# Side-chain edits in a minibinder against a gamma carbonic anhydrase family protein

Target, a gamma carbonic anhydrase family protein from Alphaproteobacteria: MIHIGWNDPTIIGDYCTVGHRAVLHGCTLEPGCLIGIGATIMERCVIGHGSIVAAHSFLPAGTIIPSNSLVMGTPGRVTRVLDKLHGNIIDALLYRENARAYATGNHRVWEIAEMALLAEEAEAILAREHRQWIERGIRGSYSTDEE

Starting minibinder, 66 residues: EPTLDAPDGSYILRLENADGDKSEAIIGKNAVVLVSLASPDDRAYLYDKDGKLLLESDSDFTLVLN

Co-folded model of the target and the binder:
């Protein structure tokens, strides 16, 4: 479920996955985020790229989450730093491929070689776009902190 | 009619409830959004970046955007 607060648009960045019954109320998801089933993200929250919000977490209005963070709880707090941006992009690409297979009637079992192609595609996406994601968000300072 | 500007490759999702409240979201390329409507009287509208209506729904659906 997506619900936008008045004058606070919801922005769902590229390669994000938003799970069932997640409630988004005027927040910003930077690219490659995973939002767990039933999580609630209130207005003016910003979720840095490559982050995961655990199922049923609640993020109060104005919460700013650094890039590559696991957020859990009510209220949601960063519990660890992740290295999942590449994997989150792969997951979004796999959803894309499953949807394409369903639309054409091609019901395939994904094999290791096909997953390797999606991993290569995700690397190419990061090579082209990751710097821009850092530049347009708050993630640059947090990425520096994690190195 | 959407009110948000969307970058290339993005989409606009509008949700309306029975009381006339409207919400809009910009959804990036290759995003996966499992859309749930709170009420059978709610409507969802999906637009491309140019404002062309792509989908109207009165029930839950999965967006897998390319």
């Amino acid at each position: 479920m997506i619900h936008i607060g008045w004058n606070d648009p919801t922005i769902i960045g590229d390669y994000c996955t938003v799970g069932h019954r997640a409630v988004l109320h005027g927040c910003t998801l930077e690219p490659g985020c995973l939002i767990g089933i039933g999580a609630t993200i209130m207005e003016r929250c910003v979720i840095g790229h490559g982050s995961i919000v655990a199922a049923h977490s609640f993020l109060p209005a104005g919460t700013i989450i650094p890039s590559n963070s696991l957020v859990m709880g009510t209220p949601g707090r960063v519990t660890r730093v992740l290295d999942k941006l590449h994997g989150n992009i792969i997951d979004a690409l796999l959803y894309r491929e499953n949807a394409r297979a369903y639309a054409t009637g091609n019901h395939r079992v994904w094999e290791i070689a096909e997953m390797a192609l999606l991993a290569e595609e995700a690397e190419a996406i990061l090579a082209r776009e990751h710097r821009q994601w850092i530049e347009r968000g708050i993630r640059g300072s947090y990425s520096t902190d994690e190195e | 009619e959407p009110t948000l500007d969307a970058p290339d490759g993005s989409y606009i999702l509008r949700l309306e409830n029975a009381d006339g409240d409207k919400s809009e979201a910009i959804i990036g390329k290759n995003a996966v959004v499992l859309v749930s409507l709170a009420s059978p009287d709610d409507r969802a509208y999906l637009y491309d970046k140019d404002g062309k209506l792509l989908l109207e729904s009165d029930s839950d659906f999965t967006l897998v955007l390319n």

In the starting model, the binder's second strand paired with target T10 and I12. The following loop and third strand ran along target D14 to H20, and the binder's tail lay against the target helix bearing Y95 and A99. All structures and binding outcomes here were computational predictions, and none was measured.

Each trial edited the reference, the best design up to that point. Edited residues belong to the binder, and target residues are identified as such.

## Trial 1: L34->A

L34, in the third strand, formed a backbone hydrogen bond with target V18 and touched target G19 and H20. The L34->A variant looked like a much better binder in the predictions and became the reference. Alanine kept all these contacts, which suggests that leucine was too bulky for so close an approach to the target backbone.

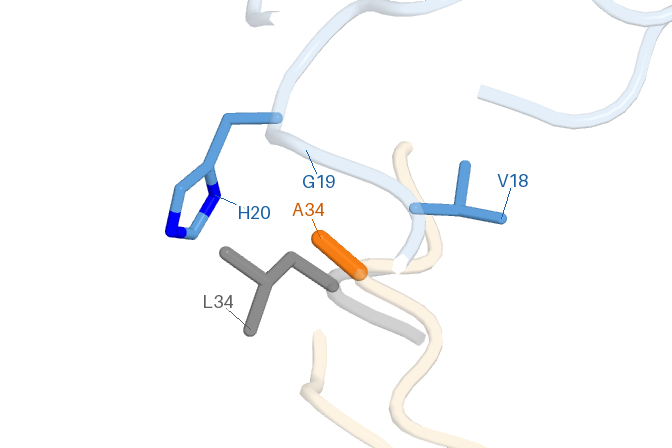
L34->A beside target V18, G19 and H20, with the old side chain gray, the new one orange and target residues blue. The close-ups each come from a single predicted structure, whose polar contacts are dashed; the description keeps to bonds found in a majority of the models.

## Trial 2: E1->K, I26->M, V32->Y

E1 had no lasting contact. Strand residue I26 paired with target T10 and I12 and touched target Y142, while loop residue V32 paired with target C16 and V18 and touched target T17 and Y95. With these edits in place, predicted engagement was about equal to that of the reference, which was retained. K1 stayed free, M26 traded target Y142 for I11, and Y32 kept valine's partners. The preserved backbone bonds probably explained the tolerance.

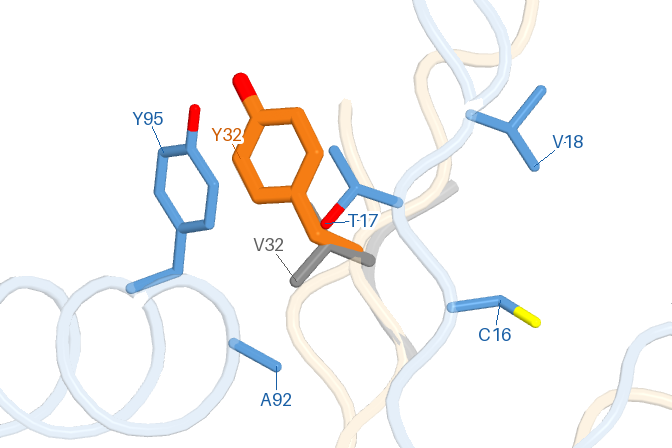
V32->Y with target C16, T17, V18, A92 and Y95.

## Trial 3: L4->F, N17->R, K22->L, L37->I

L4 touched target T144, K22 grazed target I4 and W6, L37 grazed target M1, and N17 had no steady partner. The computed effect on binding was a probable wash, and the reference stood. The binder shifted, and none of the new residues held a contact, suggesting that these positions were peripheral.

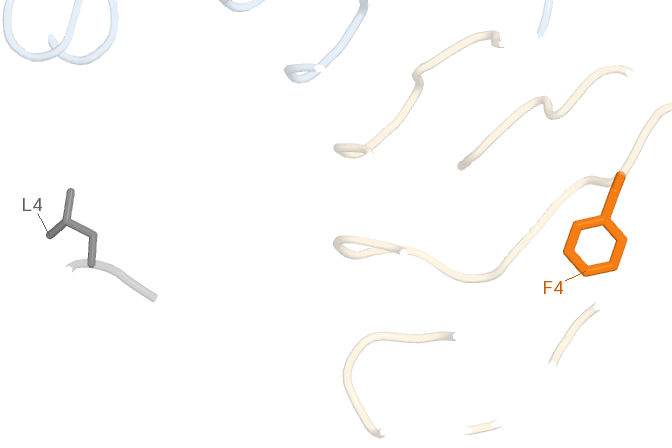
L4->F, with the old binder laid onto the new pose and no target residue near enough to draw.

## Trial 4: L13->I

L13, in the first strand, rested against target I2. The L13->I variant was predicted to be a worse binder and was dropped. Isoleucine lost that contact, although the contacts alone could not show whether this loss or a poorer fit of the branched side chain within the binder was responsible.

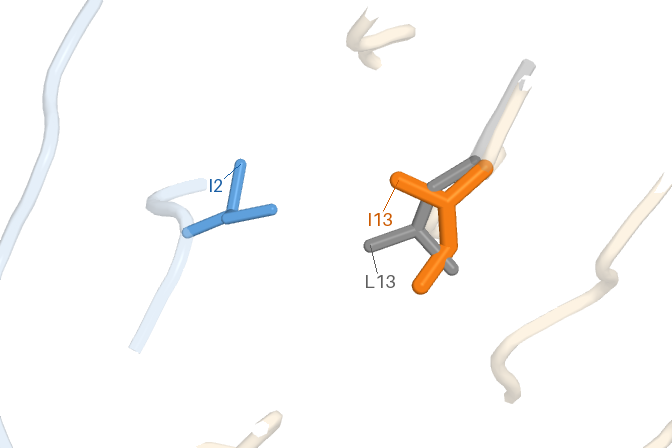
L13->I near target I2.

## Trial 5: L4->T, V33->Q, A34->G

L4 touched target T144. In the third strand, V33 lay against target I12 and V18, and A34 paired with target V18 beside G19 and H20. With these edits in place, predicted engagement was far worse, and they were discarded. No reliable binding arrangement emerged. Polar glutamine in a hydrophobic patch and flexible glycine in a pairing strand were both plausible causes.

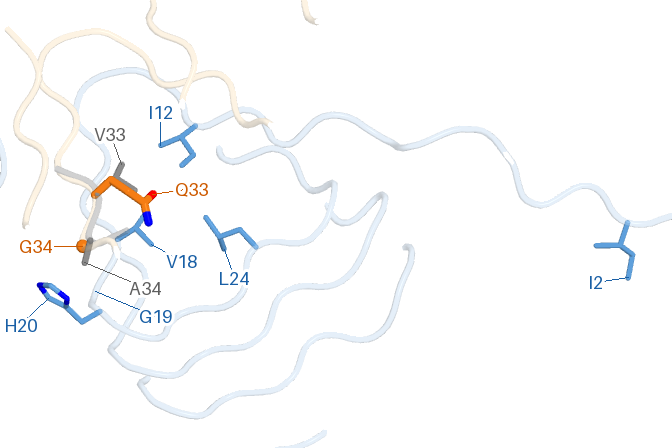
V33->Q and A34->G with target I12, V18, G19 and H20.

## Trial 6: T3->I, L13->G, L15->V

T3 had no steady partner, L13 touched target I2, and L15 touched target I2 and I4. The predicted effect was a probable wash, leaving the reference unchanged. I3 reached target A99, while G13 and V15 lost their contacts. Either the gain offset the losses, or the contact with target I2 mattered less than trial 4 had suggested.

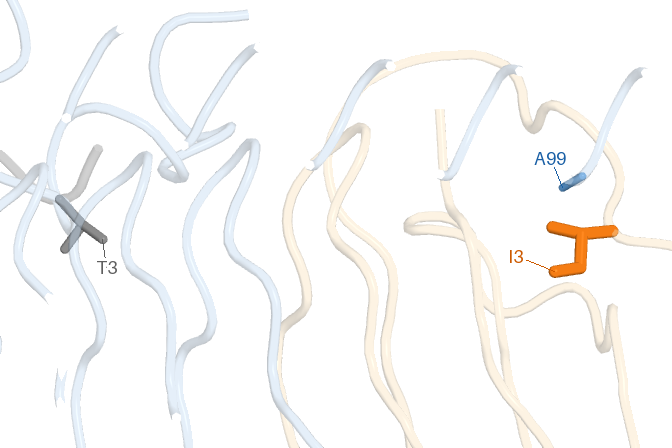
T3->I near target A99, with the old binder laid onto the new pose.

## Trial 7: T3->P, N30->G

T3 made no lasting contact, and loop residue N30 leaned on target Y15. The variant looked like a better binder in the models and became the reference. P3 stayed free, and G30 only brushed target Y15, C16 and A92. The contacts did not explain the gain, though glycine may have eased the turn or proline stiffened the N-terminus.

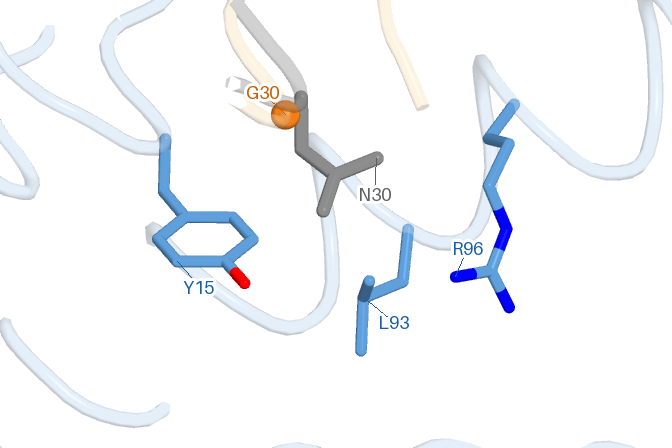
N30->G with target Y15, L93 and R96.

## Trial 8: K29->Y

Loop residue K29 formed salt bridges with target D14 and E129, and lay against and hydrogen-bonded to target D14 and Y15. With K29->Y in place, modelled engagement was worse, so lysine stayed. Tyrosine kept the hydrogen bonds and the contact with target Y15, and binder N66 gained target R96, but the salt bridges vanished. This acidic patch evidently favored a positive charge.

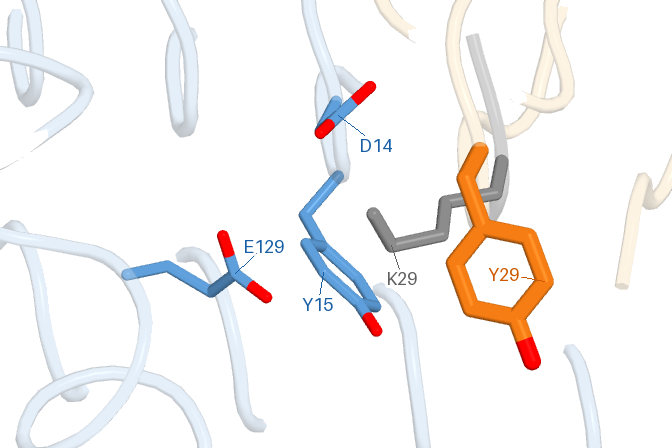
K29->Y with target D14, Y15 and E129.

## Trial 9: S23->A, I27->V

In the second strand, S23 had no steady partner and I27 touched target I12. The computed result was a probable wash, and neither edit was kept. A23 remained free and V27 still reached target I12, so a slightly smaller branched hydrophobe appeared sufficient.

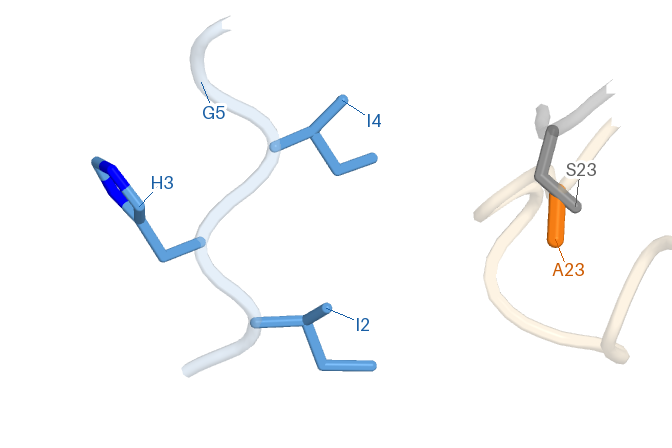
S23->A near target I2, H3, I4 and G5.

## Trial 10: S23->T, V32->A, A34->I

S23 was free. V32 touched target T17, A92 and Y95, and A34 paired with target V18 beside G19 and H20. The variant was predicted to be a far worse binder and was rejected. T23 gained target I4, but A32, though still backbone-paired, lost target T17 and A92. I34 touched only target H20 and lost its backbone bond. Crowding at 34 would agree with trial 1, although thinner packing at 32 may have contributed.

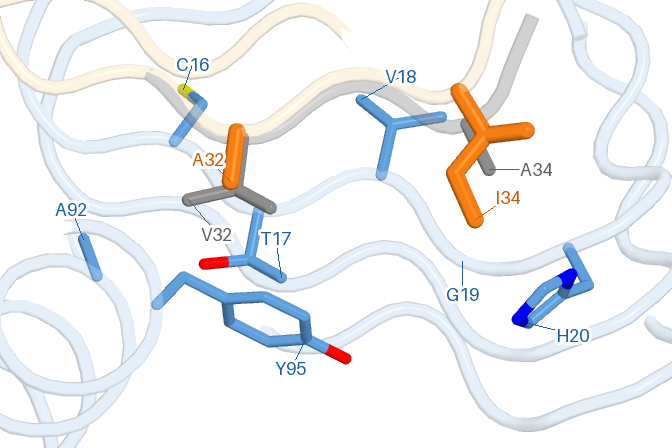
V32->A and A34->I with target C16 to H20, A92 and Y95.

## Trial 11: E24->R, I26->Y, I27->P, G28->A

The backbones of E24, I26 and G28 paired with target T10 and I12, while I26 touched target I11 and I27 touched target I12. With these edits in place, predicted engagement was worse, and the reference stood. The pairing survived, Y26 added target P9, and A28 added target G13 and D14. However, P27 scarcely reached target I12, and binder K29 lost its hydrogen bond to target D14. Proline, which suits strands poorly, was a likely but unisolated cause.

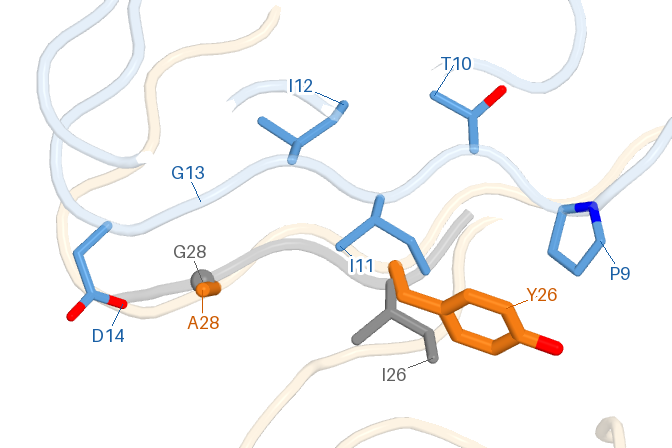
I26->Y and G28->A along target P9 to D14.

## Trial 12: L15->I, D21->L, G28->Y

L15 and D21 had no steady partners, and loop residue G28 offered only a backbone bond to target I12. The predicted effect was a probable improvement, and all three edits were carried forward. Y28 kept that bond and spread over target I11, G13, D14 and Y142. I15 stayed free, L21 grazed target W6, and binder E24 gained target P9. The ring's added coverage may have driven the gain, which came even though binder K29 again lost its hydrogen bond to target D14.

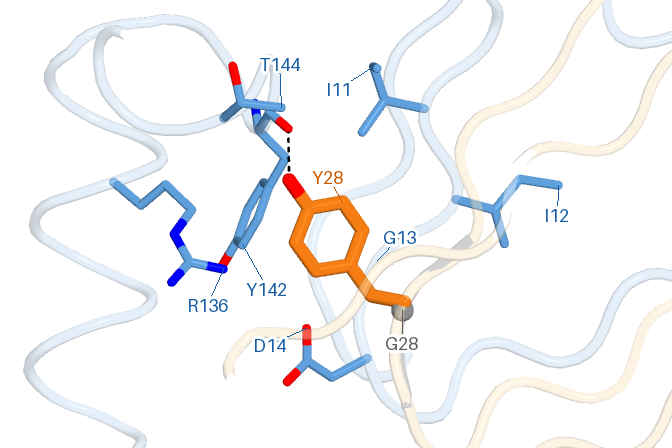
G28->Y with target I11 to D14, R136, Y142 and T144.

## Trial 13: E1->L, A25->F, V64->P, N66->S

E1 grazed target R100, and strand residue A25 touched target T10. In the tail, V64 touched target R96 and A99, and N66 hydrogen-bonded to target R100. The variant looked like a better binder by prediction and became the reference.

L1 met target I11 and formed a backbone bond with target S141, while F25 kept target T10. P64 and binder T62 settled against target Y95, and S66 only brushed target A99 and A103. Binder Y28 lost target Y142, and binder A34 lost target G19. Better seating of both termini was a plausible explanation, but no edit could be credited alone.

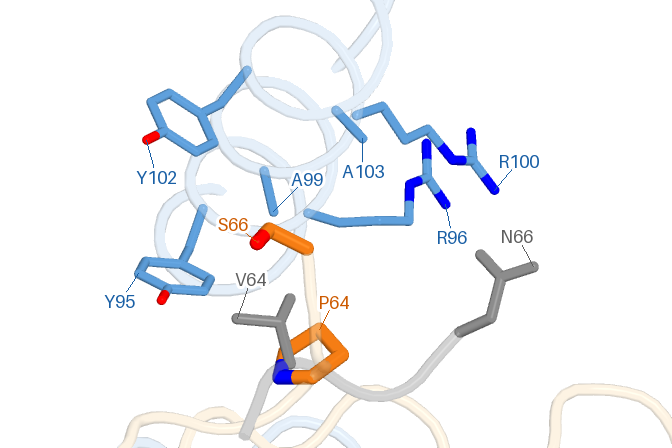
V64->P and N66->S with target Y95, R96, A99, R100 and A103.

## Trial 14: K29->F, P64->S

K29 bridged to target D14 and E129, and P64 rested on target Y95. With these edits in place, predicted engagement was far worse, and both were discarded. The models gave no dependable complex. Losing the charge probably hurt, as in trial 8, and serine may also have loosened the tail.

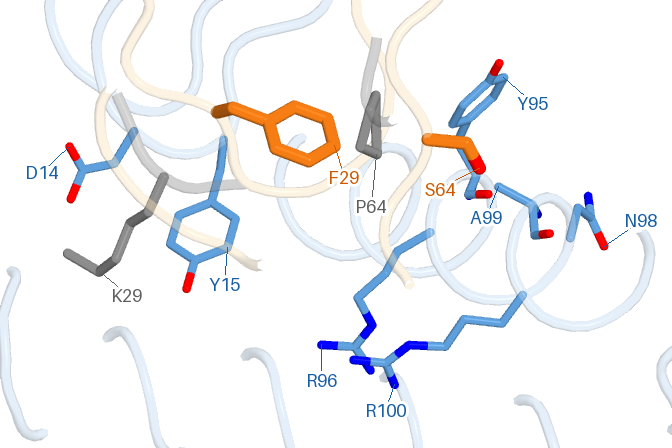
K29->F and P64->S, laid onto the earlier design's pose, with target D14, Y15 and Y95.

## Trial 15: F25->A, L63->I

F25 touched target T10, and L63, in the sixth strand, grazed target Y95. The computed effect was a probable wash, so the reference was kept. Both replacements retained those contacts, and binder A34 regained target G19. The ring at 25 therefore seemed to have contributed little in trial 13.

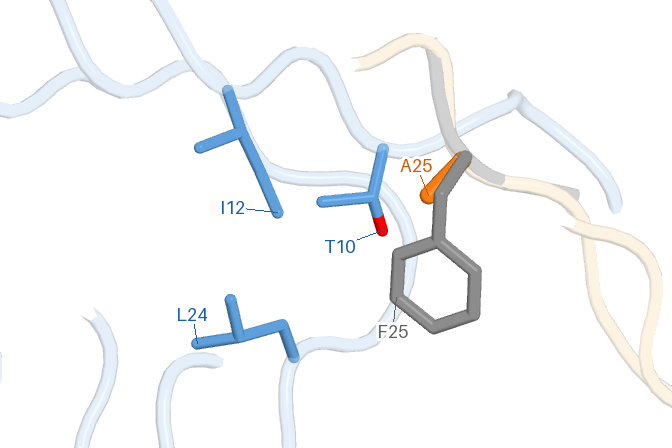
F25->A with target T10, I12 and L24.

## Trial 16: F25->I, V32->Y, A34->T

F25 touched target T10, V32 touched target T17, A92 and Y95, and A34 paired with target V18 beside H20. The variant was predicted to be a worse binder and was not adopted. I25 added target I12, T34 added hydrogen bonds to the backbone of target V18, G19 and H20, and binder A31 gained target C16. However, Y32 lost target T17 and A92, binder S36 lost target R21, and binder T62 and P64 left target Y95. Since Y32 had been tolerated in trial 2, bulk at 34 was a reasonable suspect, although tyrosine could have displaced the altered tail.

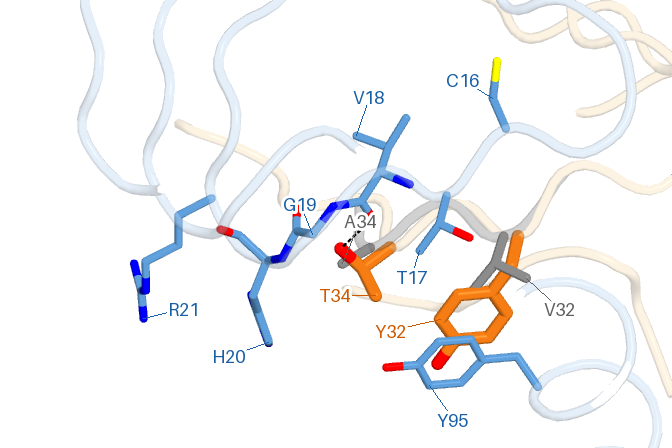
V32->Y and A34->T with target C16 to R21 and Y95.

## Trial 17: P2->L, E24->P, A31->W, L63->Y

P2 lay against target R136 and Y142, and E24 paired with target T10 and touched target P9. Loop residue A31 grazed target I12, G13, Y15 and C16, and L63 grazed target Y95. With these edits in place, predicted engagement was far worse, and none was kept. No trustworthy placement was found. Proline lacks the backbone NH used in strand pairing, and tryptophan may have overfilled the space at 31, but the causes could not be separated.

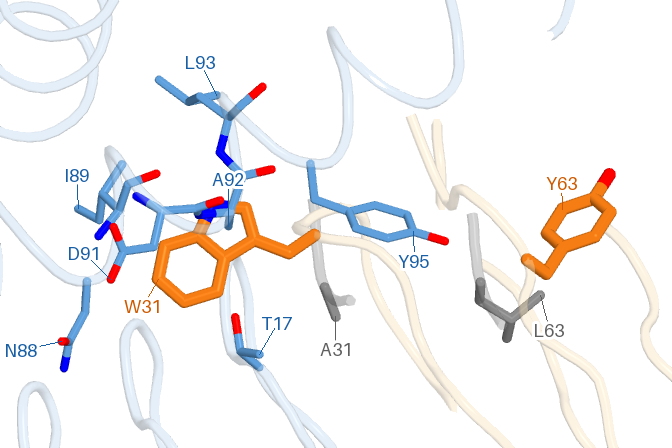
A31->W and L63->Y, laid onto the earlier design's pose, with target T17, A92 and Y95.

## Trial 18: I27->N, L63->A

I27 touched target I12, and L63 grazed target Y95. The predicted effect was a probable large impairment, and the reference stood. The binder had no well-defined position on the target. Asparagine probably suited the hydrophobic contact poorly, and alanine at 63 may have weakened the binder's own packing.

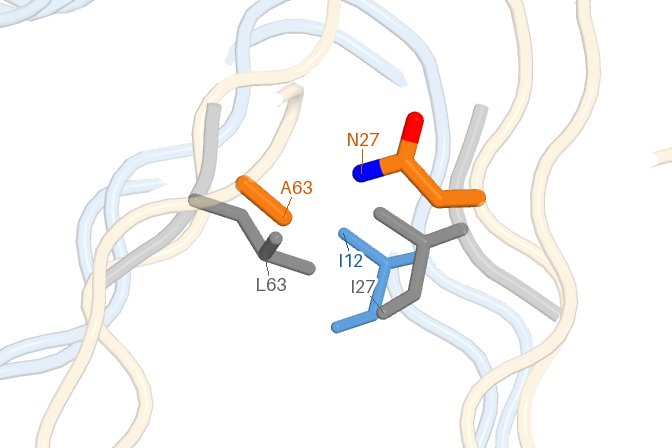
I27->N and L63->A, with target I12.

## The best design and what the target favored

The best design came from trial 13 and combined the edits of trials 1, 7, 12 and 13. It was predicted to bind far better than the start, with a confidently modelled interface.

Final sequence: LPPLDAPDGSYILRIENADGLKSEFIIYKGAVVAVSLASPDDRAYLYDKDGKLLLESDSDFTLPLS

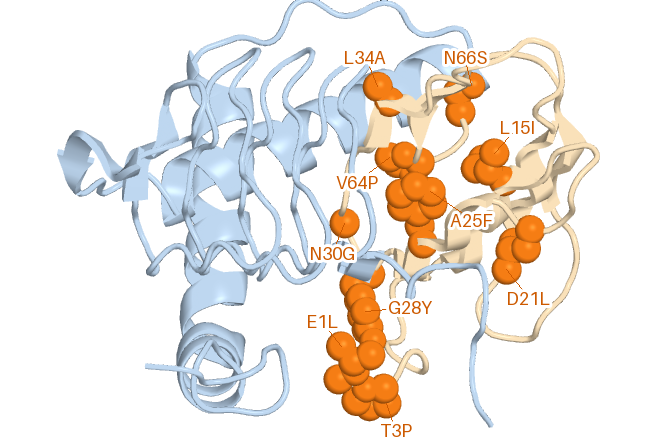
The final complex, with the target pale blue, the binder pale orange and side chains that differ from the start as orange spheres.

The predictions favored an interface built on backbone pairing: binder 24, 26 and 28 with target T10 and I12, and binder 29, 32 and 34 with target Y15, C16 and V18. The clearest side-chain preferences, each isolated by a single edit, were alanine over leucine at 34, lysine over tyrosine at 29 beside target D14 and E129, and leucine over isoleucine at 13.

Combined edits suggested branched hydrophobes at 27 and 33 against target I12 and V18, with valine at 32 reaching target T17, A92 and Y95. Glycine at 30, tyrosine at 28, leucine at 1 and proline at 64 each arrived in sets predicted to improve binding. Positions 25 and 26 appeared more permissive.

The predictions argued against losing the charge at 29 or placing anything larger than alanine at 34. Less certainly, they disfavored glycine at 34, polar residues at 27 or 33, proline in the pairing strand, tryptophan at 31, and a large change in size at 63.